Mutating a nanobody against a DUF2845 protein

The target is a DUF2845 domain-containing protein from Gammaproteobacteria.

Target sequence: MFRTALTLFMSSLAIPAVASMRCGTHLVDEGDSVEQVLERCGQPLSRIVNEPALRNNGVPKLNAARTEFWVYGPSGGVYRHLRFIDGKLVEIRLERK

Starting nanobody, numbered sequentially along the chain: EVQLVESGGGLVQAGDSLRLSCTASGRLSPGATMAWFRQAPGKEREFVSVILLVVDFTDYADSVRGRFSISADSAKNTVYLQMNSLKPEDTAVYYCAVHNPGGEFTRNKGGDYDHWGQGTQVTVSS

Predicted starting complex, target first:
């Protein structure tokens, strides 16, 4: 299941990660912006935003980031999960249901 | 219309465990997200945990991560919050909420959730 490589894949247990995703005639890749993915792939089934944690003075805590988790699908029984950090796509996973 | 009913609250000692349940009556959208929030006396309501129903996604507030676990039983239309190693600061009314898909939502903004339960009291004494 796990494959450690020089690529940017995060090999993880039961859900495979991929480097790109096809949306019609377009591809989205790790590193693409939220705006690019929306333009190419349209509205996801679910889009969950986690705002960065703030200190009492309103400044983001060290290592806090805006993260987003998106779901597309199903297509042929497969859902696609996208994770974004600070507006950039960092992970695409496939989950068959 | 979706209605949410929480149960499982009660009075326990610090270090104890409780399991909360939230049962939805009515139809949930496939992309629905369910969450637990809590509100302690004199404090603002705060996010506790979230689960997506169609895929394997859960997340937690930092204050409960590692102690609380959210899960779902889709056959029973029910979401659970397993609360372990309870502390007096976990004392609150716990609310179940659901967000139906239809755009962006921020997990810890209560205003982004479409339906809420009436809440169940959890009291942790020292």
């Amino acid at each position: 299941m796990f494959r450690t490589a020089l690529t940017l894949f995060m090999s993880s247990l039961a859900i495979p990660a991929v480097a790109s995703m096809r949306c019609g005639t377009h591809l989205v890749d790790e590193g693409d912006s939220v705006e690019q993915v929306l333009e190419r792939c349209g509205q996801p089934l679910s889009r969950i935003v986690n705002e960065p944690a703030l200190r009492n003075n309103g400044v983001p805590k060290l290592n806090a980031a805006r993260t987003e988790f998106w779901v597309y699908g199903p297509s042929g029984g497969v859902y696609r999960h996208l994770r974004f950090i600070d507006g950039k796509l960092v992970e695409i996973r496939l989950e068959r249901k | 219309e979706v209605q949410l009913v929480e149960s499982g609250g009660g009075l326990v000692q610090a270090g104890d465990s409780l399991r909360l349940s939230c049962t939805a009556s009515g139809r949930l959208s496939p992309g629905a997200t369910m969450a637990w929030f809590r509100q302690a006396p004199g404090k603002e309501r705060e996010f506790v945990s979230v689960i997506l129903l169609v895929v394997d996604f859960t997340d937690y507030a930092d204050s409960v991560r590692g102690r609380f676990s959210i899960s779902a039983d889709s056959a029973k239309n029910t979401v659970y919050l397993q609360m372990n190693s309870l502390k007096p600061e976990d004392t609150a009314v716990y609310y179940c909420a659901v967000h139906n898909p239809g755009g962006e939502f921020t997990r810890n903004k209560g205003g982004d959730y479409d339906h809420w339960g009436q809440g169940t009291q959890v009291t942790v004494s020292s």

All structures and binding changes described here are computational predictions, not experimental observations.

What happens when Phe57→Leu removes an aromatic ring from the nanobody's CDR2 loop? The variant ranks far worse than the starting design, which remains the baseline. Phe57 rests against Ile48 and Phe69, hydrophobic residues in the target's strands. With leucine the complex cannot be modelled reliably, so we can only infer that the smaller side chain covers this patch poorly.

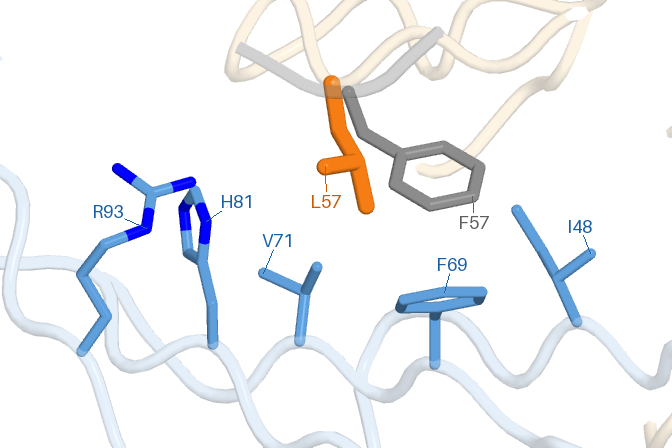
Phe57→Leu near target Ile48 and Phe69, with the old side chain gray, the new one orange and target residues blue. In every panel, a dashed line is a polar contact in that particular model; only those that persist from model to model count as bonds in the text.

How does Arg107→Asn, in CDR3, fare? It is predicted to be harmful. Arg107 forms a backbone hydrogen bond with target Val49, and both packs against and hydrogen bonds to target Asn50. Asparagine keeps none of this and only grazes target Arg47, perhaps for lack of reach. A new hydrogen bond from binder Asp59 to target Asn50 apparently cannot compensate.

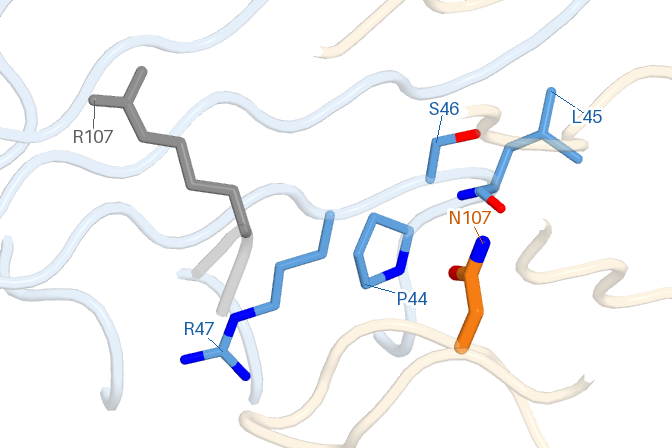
Arg107→Asn near target Leu45, Ser46 and Arg47, with the old binder overlaid on the new pose.

What if Gly103→Arg adds a long, charged side chain to CDR3? The predicted effect is neutral, and the baseline stays. Glycine only skims target Gln43 and Arg47, and arginine merely brushes the latter, so the added atoms seem to find little to do.

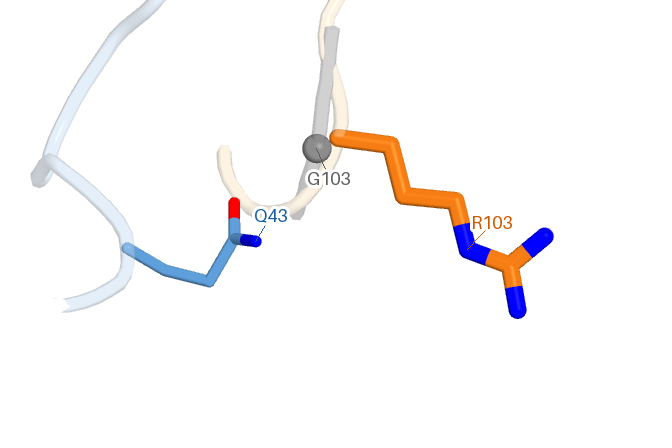
Gly103→Arg beside target Gln43.

What does reversing a charge next door, with Glu104→Arg, do? It is predicted to be harmless, though no gain, and is not kept. Glutamate forms salt bridges with target Arg47 and Arg66, whereas arginine puts a positive charge near both. Packing against target Arg47 and Val49 survives, however, and binder Pro101 and Gly102 pick up contacts with target Leu45. Either these offset the repulsion or the salt bridges contribute little.

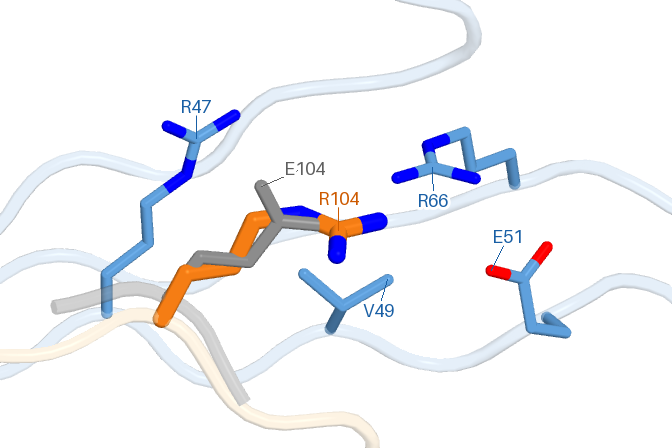
Glu104→Arg among target Arg47, Val49, Glu51 and Arg66.

Suppose Asp59→Glu lengthens a CDR2 side chain by one carbon: what follows? The variant ranks worse. Aspartate lightly touches target Asn50, and glutamate has no stable partner. Elsewhere, binder Phe105 loses its backbone bond to target Arg47, binder Arg107 loses its hydrogen bond to target Asn50, and binder Glu104 nears the like-charged target Glu51. Despite some new packing, the mutation seems to disturb how CDR3 sits.

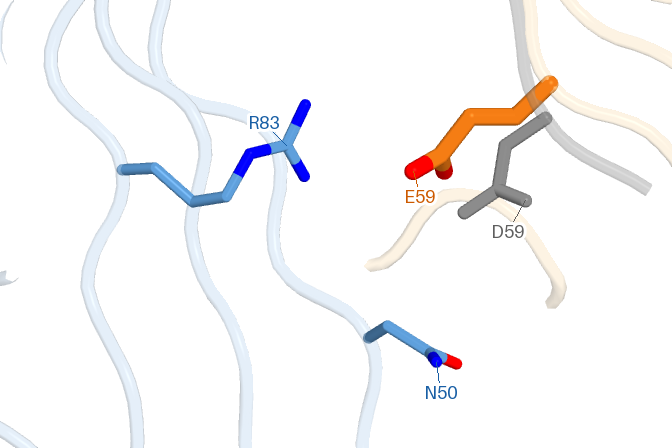
Asp59→Glu with target Asn50 and Arg83.

What comes of placing an aromatic ring in CDR3 with Thr106→Tyr? The predicted effect is positive, and this variant becomes the baseline. Threonine hardly reaches target Val49 and Glu51, while tyrosine packs against both. Its ring and hydroxyl plausibly suit a spot where a hydrophobic strand residue lies beside a charged loop residue.

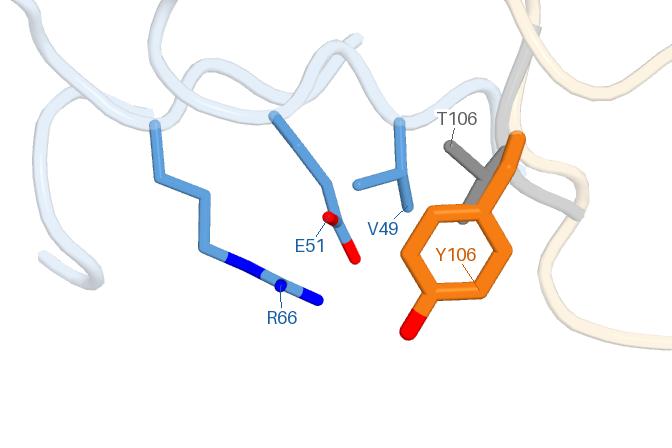
Thr106→Tyr near target Val49, Glu51 and Arg66.

With Tyr106 in place, how does Glu104→Leu compare? It ranks about the same, so glutamate stays. Leucine gives up the salt bridge to target Arg47 but still lies against that residue and target Val49. This suggests the charge is dispensable, as it often is when water competes for an ion pair.

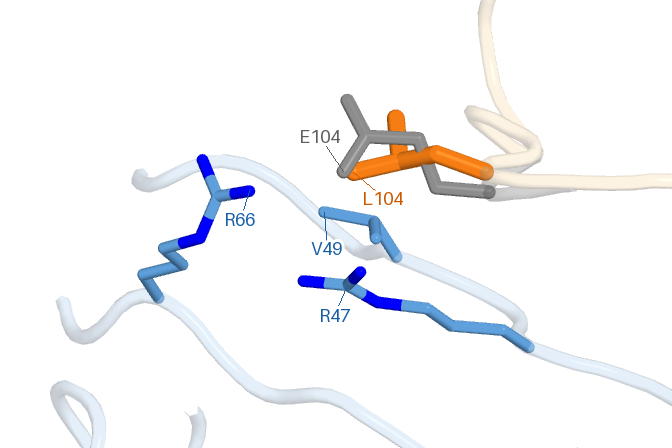
Glu104→Leu with target Arg47, Val49 and Arg66.

Where does Pro101→Arg, earlier in CDR3, take the design? It is predicted to be helpful and joins Tyr106 in the baseline. Proline only grazes target Leu45 and Ser46, and arginine makes no lasting contact. Binder Gly103, however, gains a backbone hydrogen bond with target Arg47, while binder Gly31 and Leu52 let go of target Ser46. Removing the rigid proline may let the loop align better with the target strand.

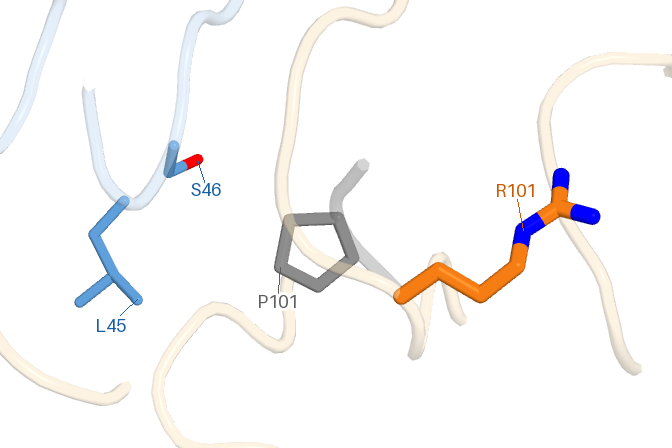
Pro101→Arg near target Leu45 and Ser46.

Does trimming a methyl group from CDR1 with Thr33→Ser matter? The ranking is essentially unchanged, and threonine is retained. Both residues make only glancing contact with target Ser46 and Ile48, so the methyl seems unimportant. Binder Leu52 gains packing against target Val71 without evident benefit.

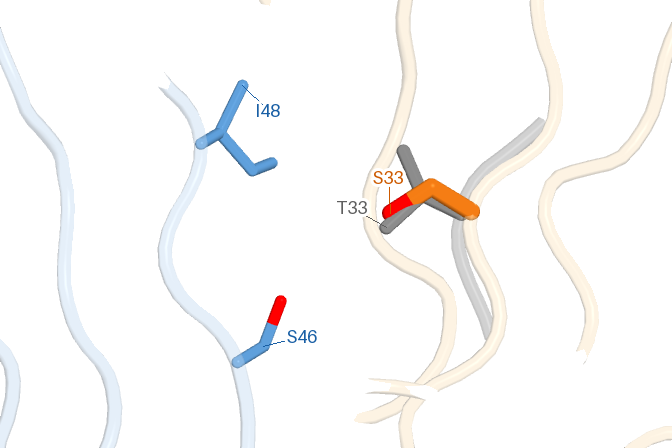
Thr33→Ser beside target Ser46 and Ile48.

What about a branched side chain in CDR2, with Phe57→Ile? The predicted effect is negative. Isoleucine keeps contact with target Phe69 but trades target Ile48 for His81. Binder Leu52 shifts from target Ile48 and Phe69 to Ser46 and Val71, and binder Asp56 loses its backbone hydrogen bond to target Glu95. Taken with the leucine variant, this suggests that hydrophobicity alone is not enough here.

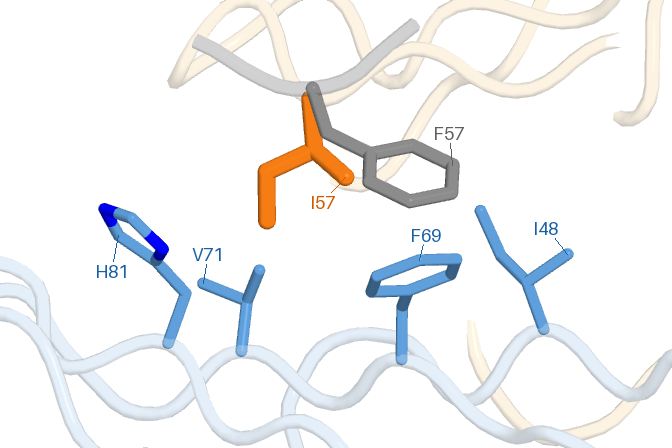
Phe57→Ile among target Ile48, Phe69, Val71 and His81.

How does the neighbouring position respond to Asp56→Ile? The mutation is predicted to be harmless but is not carried forward. The hydrogen bond to target Glu95 comes from the binder's backbone and survives the swap, which probably explains the tolerance. Isoleucine's extra packing against target Ile15 and Glu95 brings no clear reward.

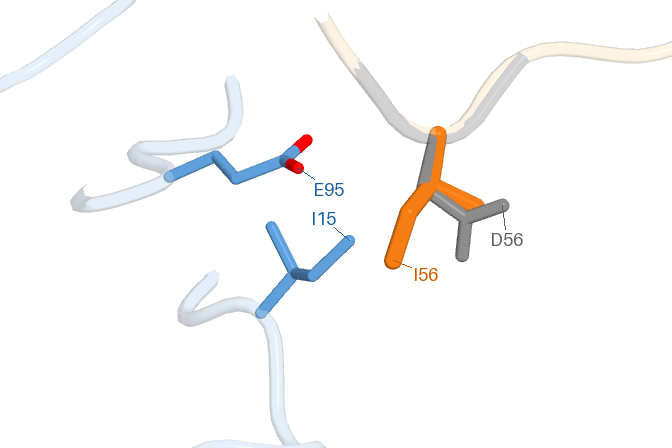
Asp56→Ile with target Ile15 and Glu95.

And if Phe57→Trp enlarges the ring system? This variant ranks level with the baseline, which keeps phenylalanine. Tryptophan covers the same target residues, Ile48 and Phe69. Since both aromatics serve while leucine and isoleucine fall short, a broad, flat surface is probably what this patch needs.

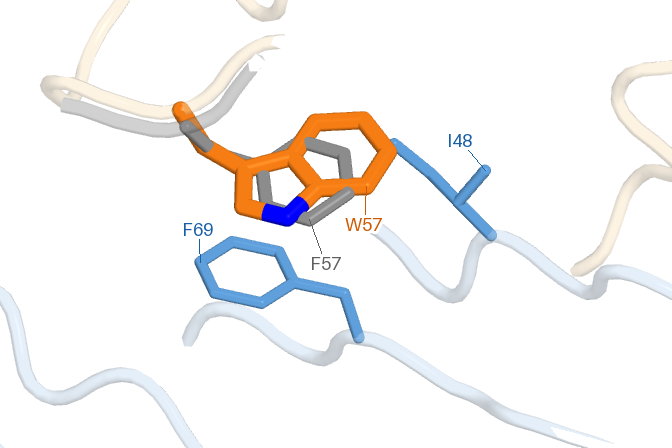
Phe57→Trp against target Ile48 and Phe69.

What does Gly31→Ser change in CDR1? Its predicted effect is negligible, and glycine stays. Glycine skims target Leu45 and Ser46, whereas serine settles against Leu45. There appears to be room for a small side chain, but little to earn with it.

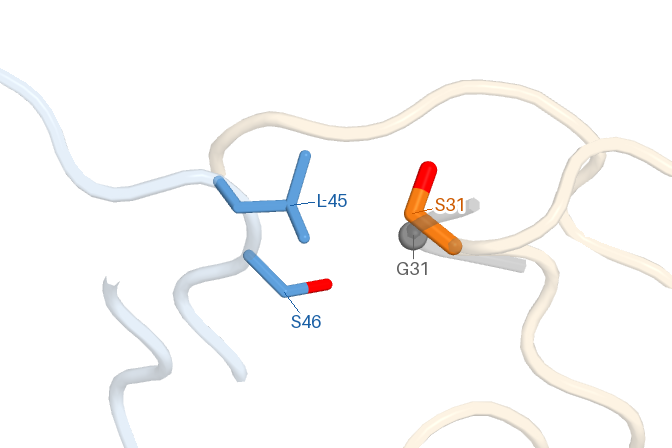
Gly31→Ser near target Leu45 and Ser46.

Back in CDR3, what results from exchanging a ring for a charge with Phe105→Lys? The variant ranks worse. Phe105 pairs its backbone with target Arg47 and Val49 and leans its ring on target Ile48. Lysine loses all of this, retaining only faint contact with Arg47 and Val49. Its positive charge is probably unwelcome beside the target's hydrophobic Ile48 and positive Arg47.

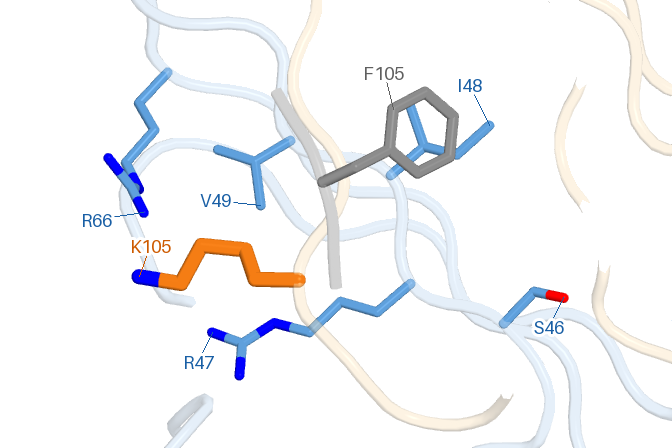
Phe105→Lys alongside target Arg47, Ile48 and Val49.

Does branching close to the backbone, with Glu104→Ile, make a difference? The prediction is neutral, leaving the baseline as it is. Isoleucine forfeits the salt bridge to target Arg47 but packs against that residue and target Val49. Glutamate, arginine, leucine and isoleucine all pack here and perform similarly, so no particular charge seems required.

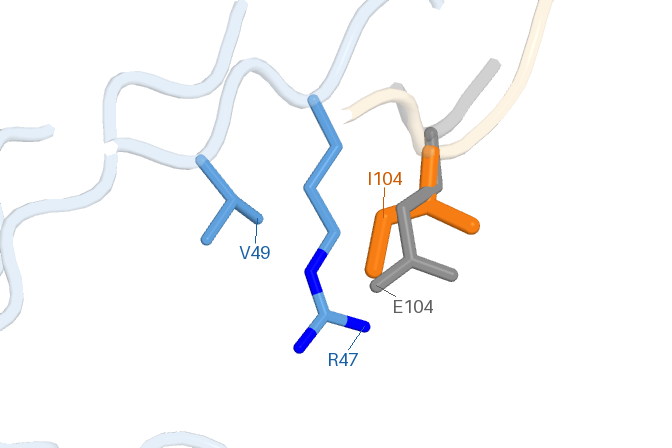
Glu104→Ile beside target Arg47 and Val49.

What if Phe105→Leu substitutes a smaller hydrophobic side chain? It ranks better and enters the baseline. Leucine preserves the backbone bonds to target Arg47 and Val49, although it no longer packs against target Ile48. Meanwhile, binder Gly31 and Leu52 regain their contacts with target Ser46. A compact, uncharged residue may preserve the pairing that lysine disrupts while letting the other loops settle closer.

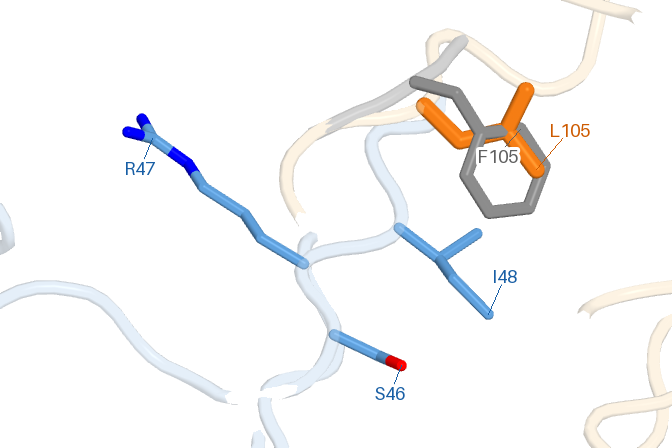
Phe105→Leu near target Ser46, Arg47 and Ile48.

How does CDR2 take a polar residue of similar size, Val55→Asn? The predicted effect is strongly negative, and valine stays. Valine nestles among target Phe69, Val71, Tyr79, His81 and Glu95. Asparagine holds only His81, though it adds a hydrogen bond there. Binder Leu52 also leaves target Phe69, and binder Asp56 loses its bond to target Glu95. An amide is likely a poor match for this largely nonpolar site, and new contacts elsewhere do not rescue it.

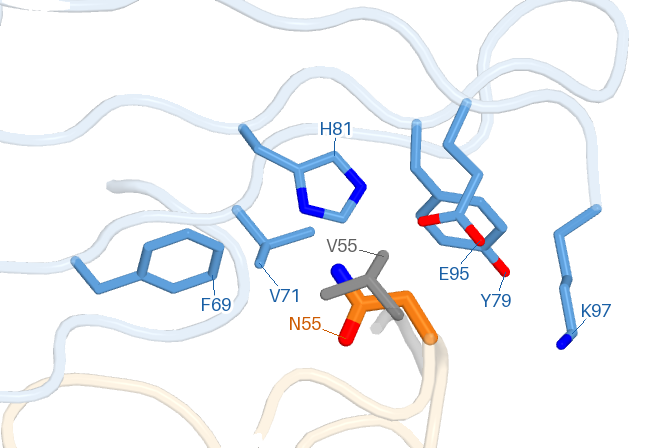
Val55→Asn among target Phe69, Val71, Tyr79, His81 and Glu95.

The best design overall carries Thr106→Tyr, Pro101→Arg and Phe105→Leu, all in CDR3. It ranks far better than the starting nanobody, and its interface is predicted with confidence.

Final sequence: EVQLVESGGGLVQAGDSLRLSCTASGRLSPGATMAWFRQAPGKEREFVSVILLVVDFTDYADSVRGRFSISADSAKNTVYLQMNSLKPEDTAVYYCAVHNRGGELYRNKGGDYDHWGQGTQVTVSS

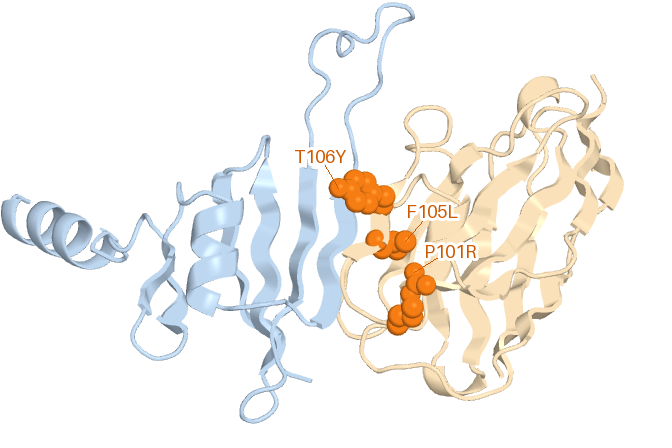
The final complex, with the target pale blue, the binder pale orange and side chains that differ from the start as orange spheres.

So what does this target want from a binder? The predictions favor a hydrophobic CDR2 against the face of the target's strands. Binder position 55 suits a compact nonpolar residue such as valine, and position 57 an aromatic one, which joins binder Leu52 over target Ile48 and Phe69.

They also favor a CDR3 whose backbone pairs with the target strand from Leu45 to Val49, through binder positions 103, 105 and 107. The preferred side chains are leucine at 105, tyrosine at 106 to reach target Val49 and Glu51, arginine at 107 beside target Asn50, and arginine in place of proline at 101. Binder positions 31, 33, 56, 103 and 104 tolerate the mutations tried without gaining from them.

The binder changes to avoid, by these predictions, are a polar amide at 55, an aliphatic replacement at 57, lysine at 105, shortening Arg107 to asparagine and lengthening Asp59 to glutamate. Preserving the hydrophobic patch and the backbone pairing appears to matter more than keeping the salt bridge to target Arg47.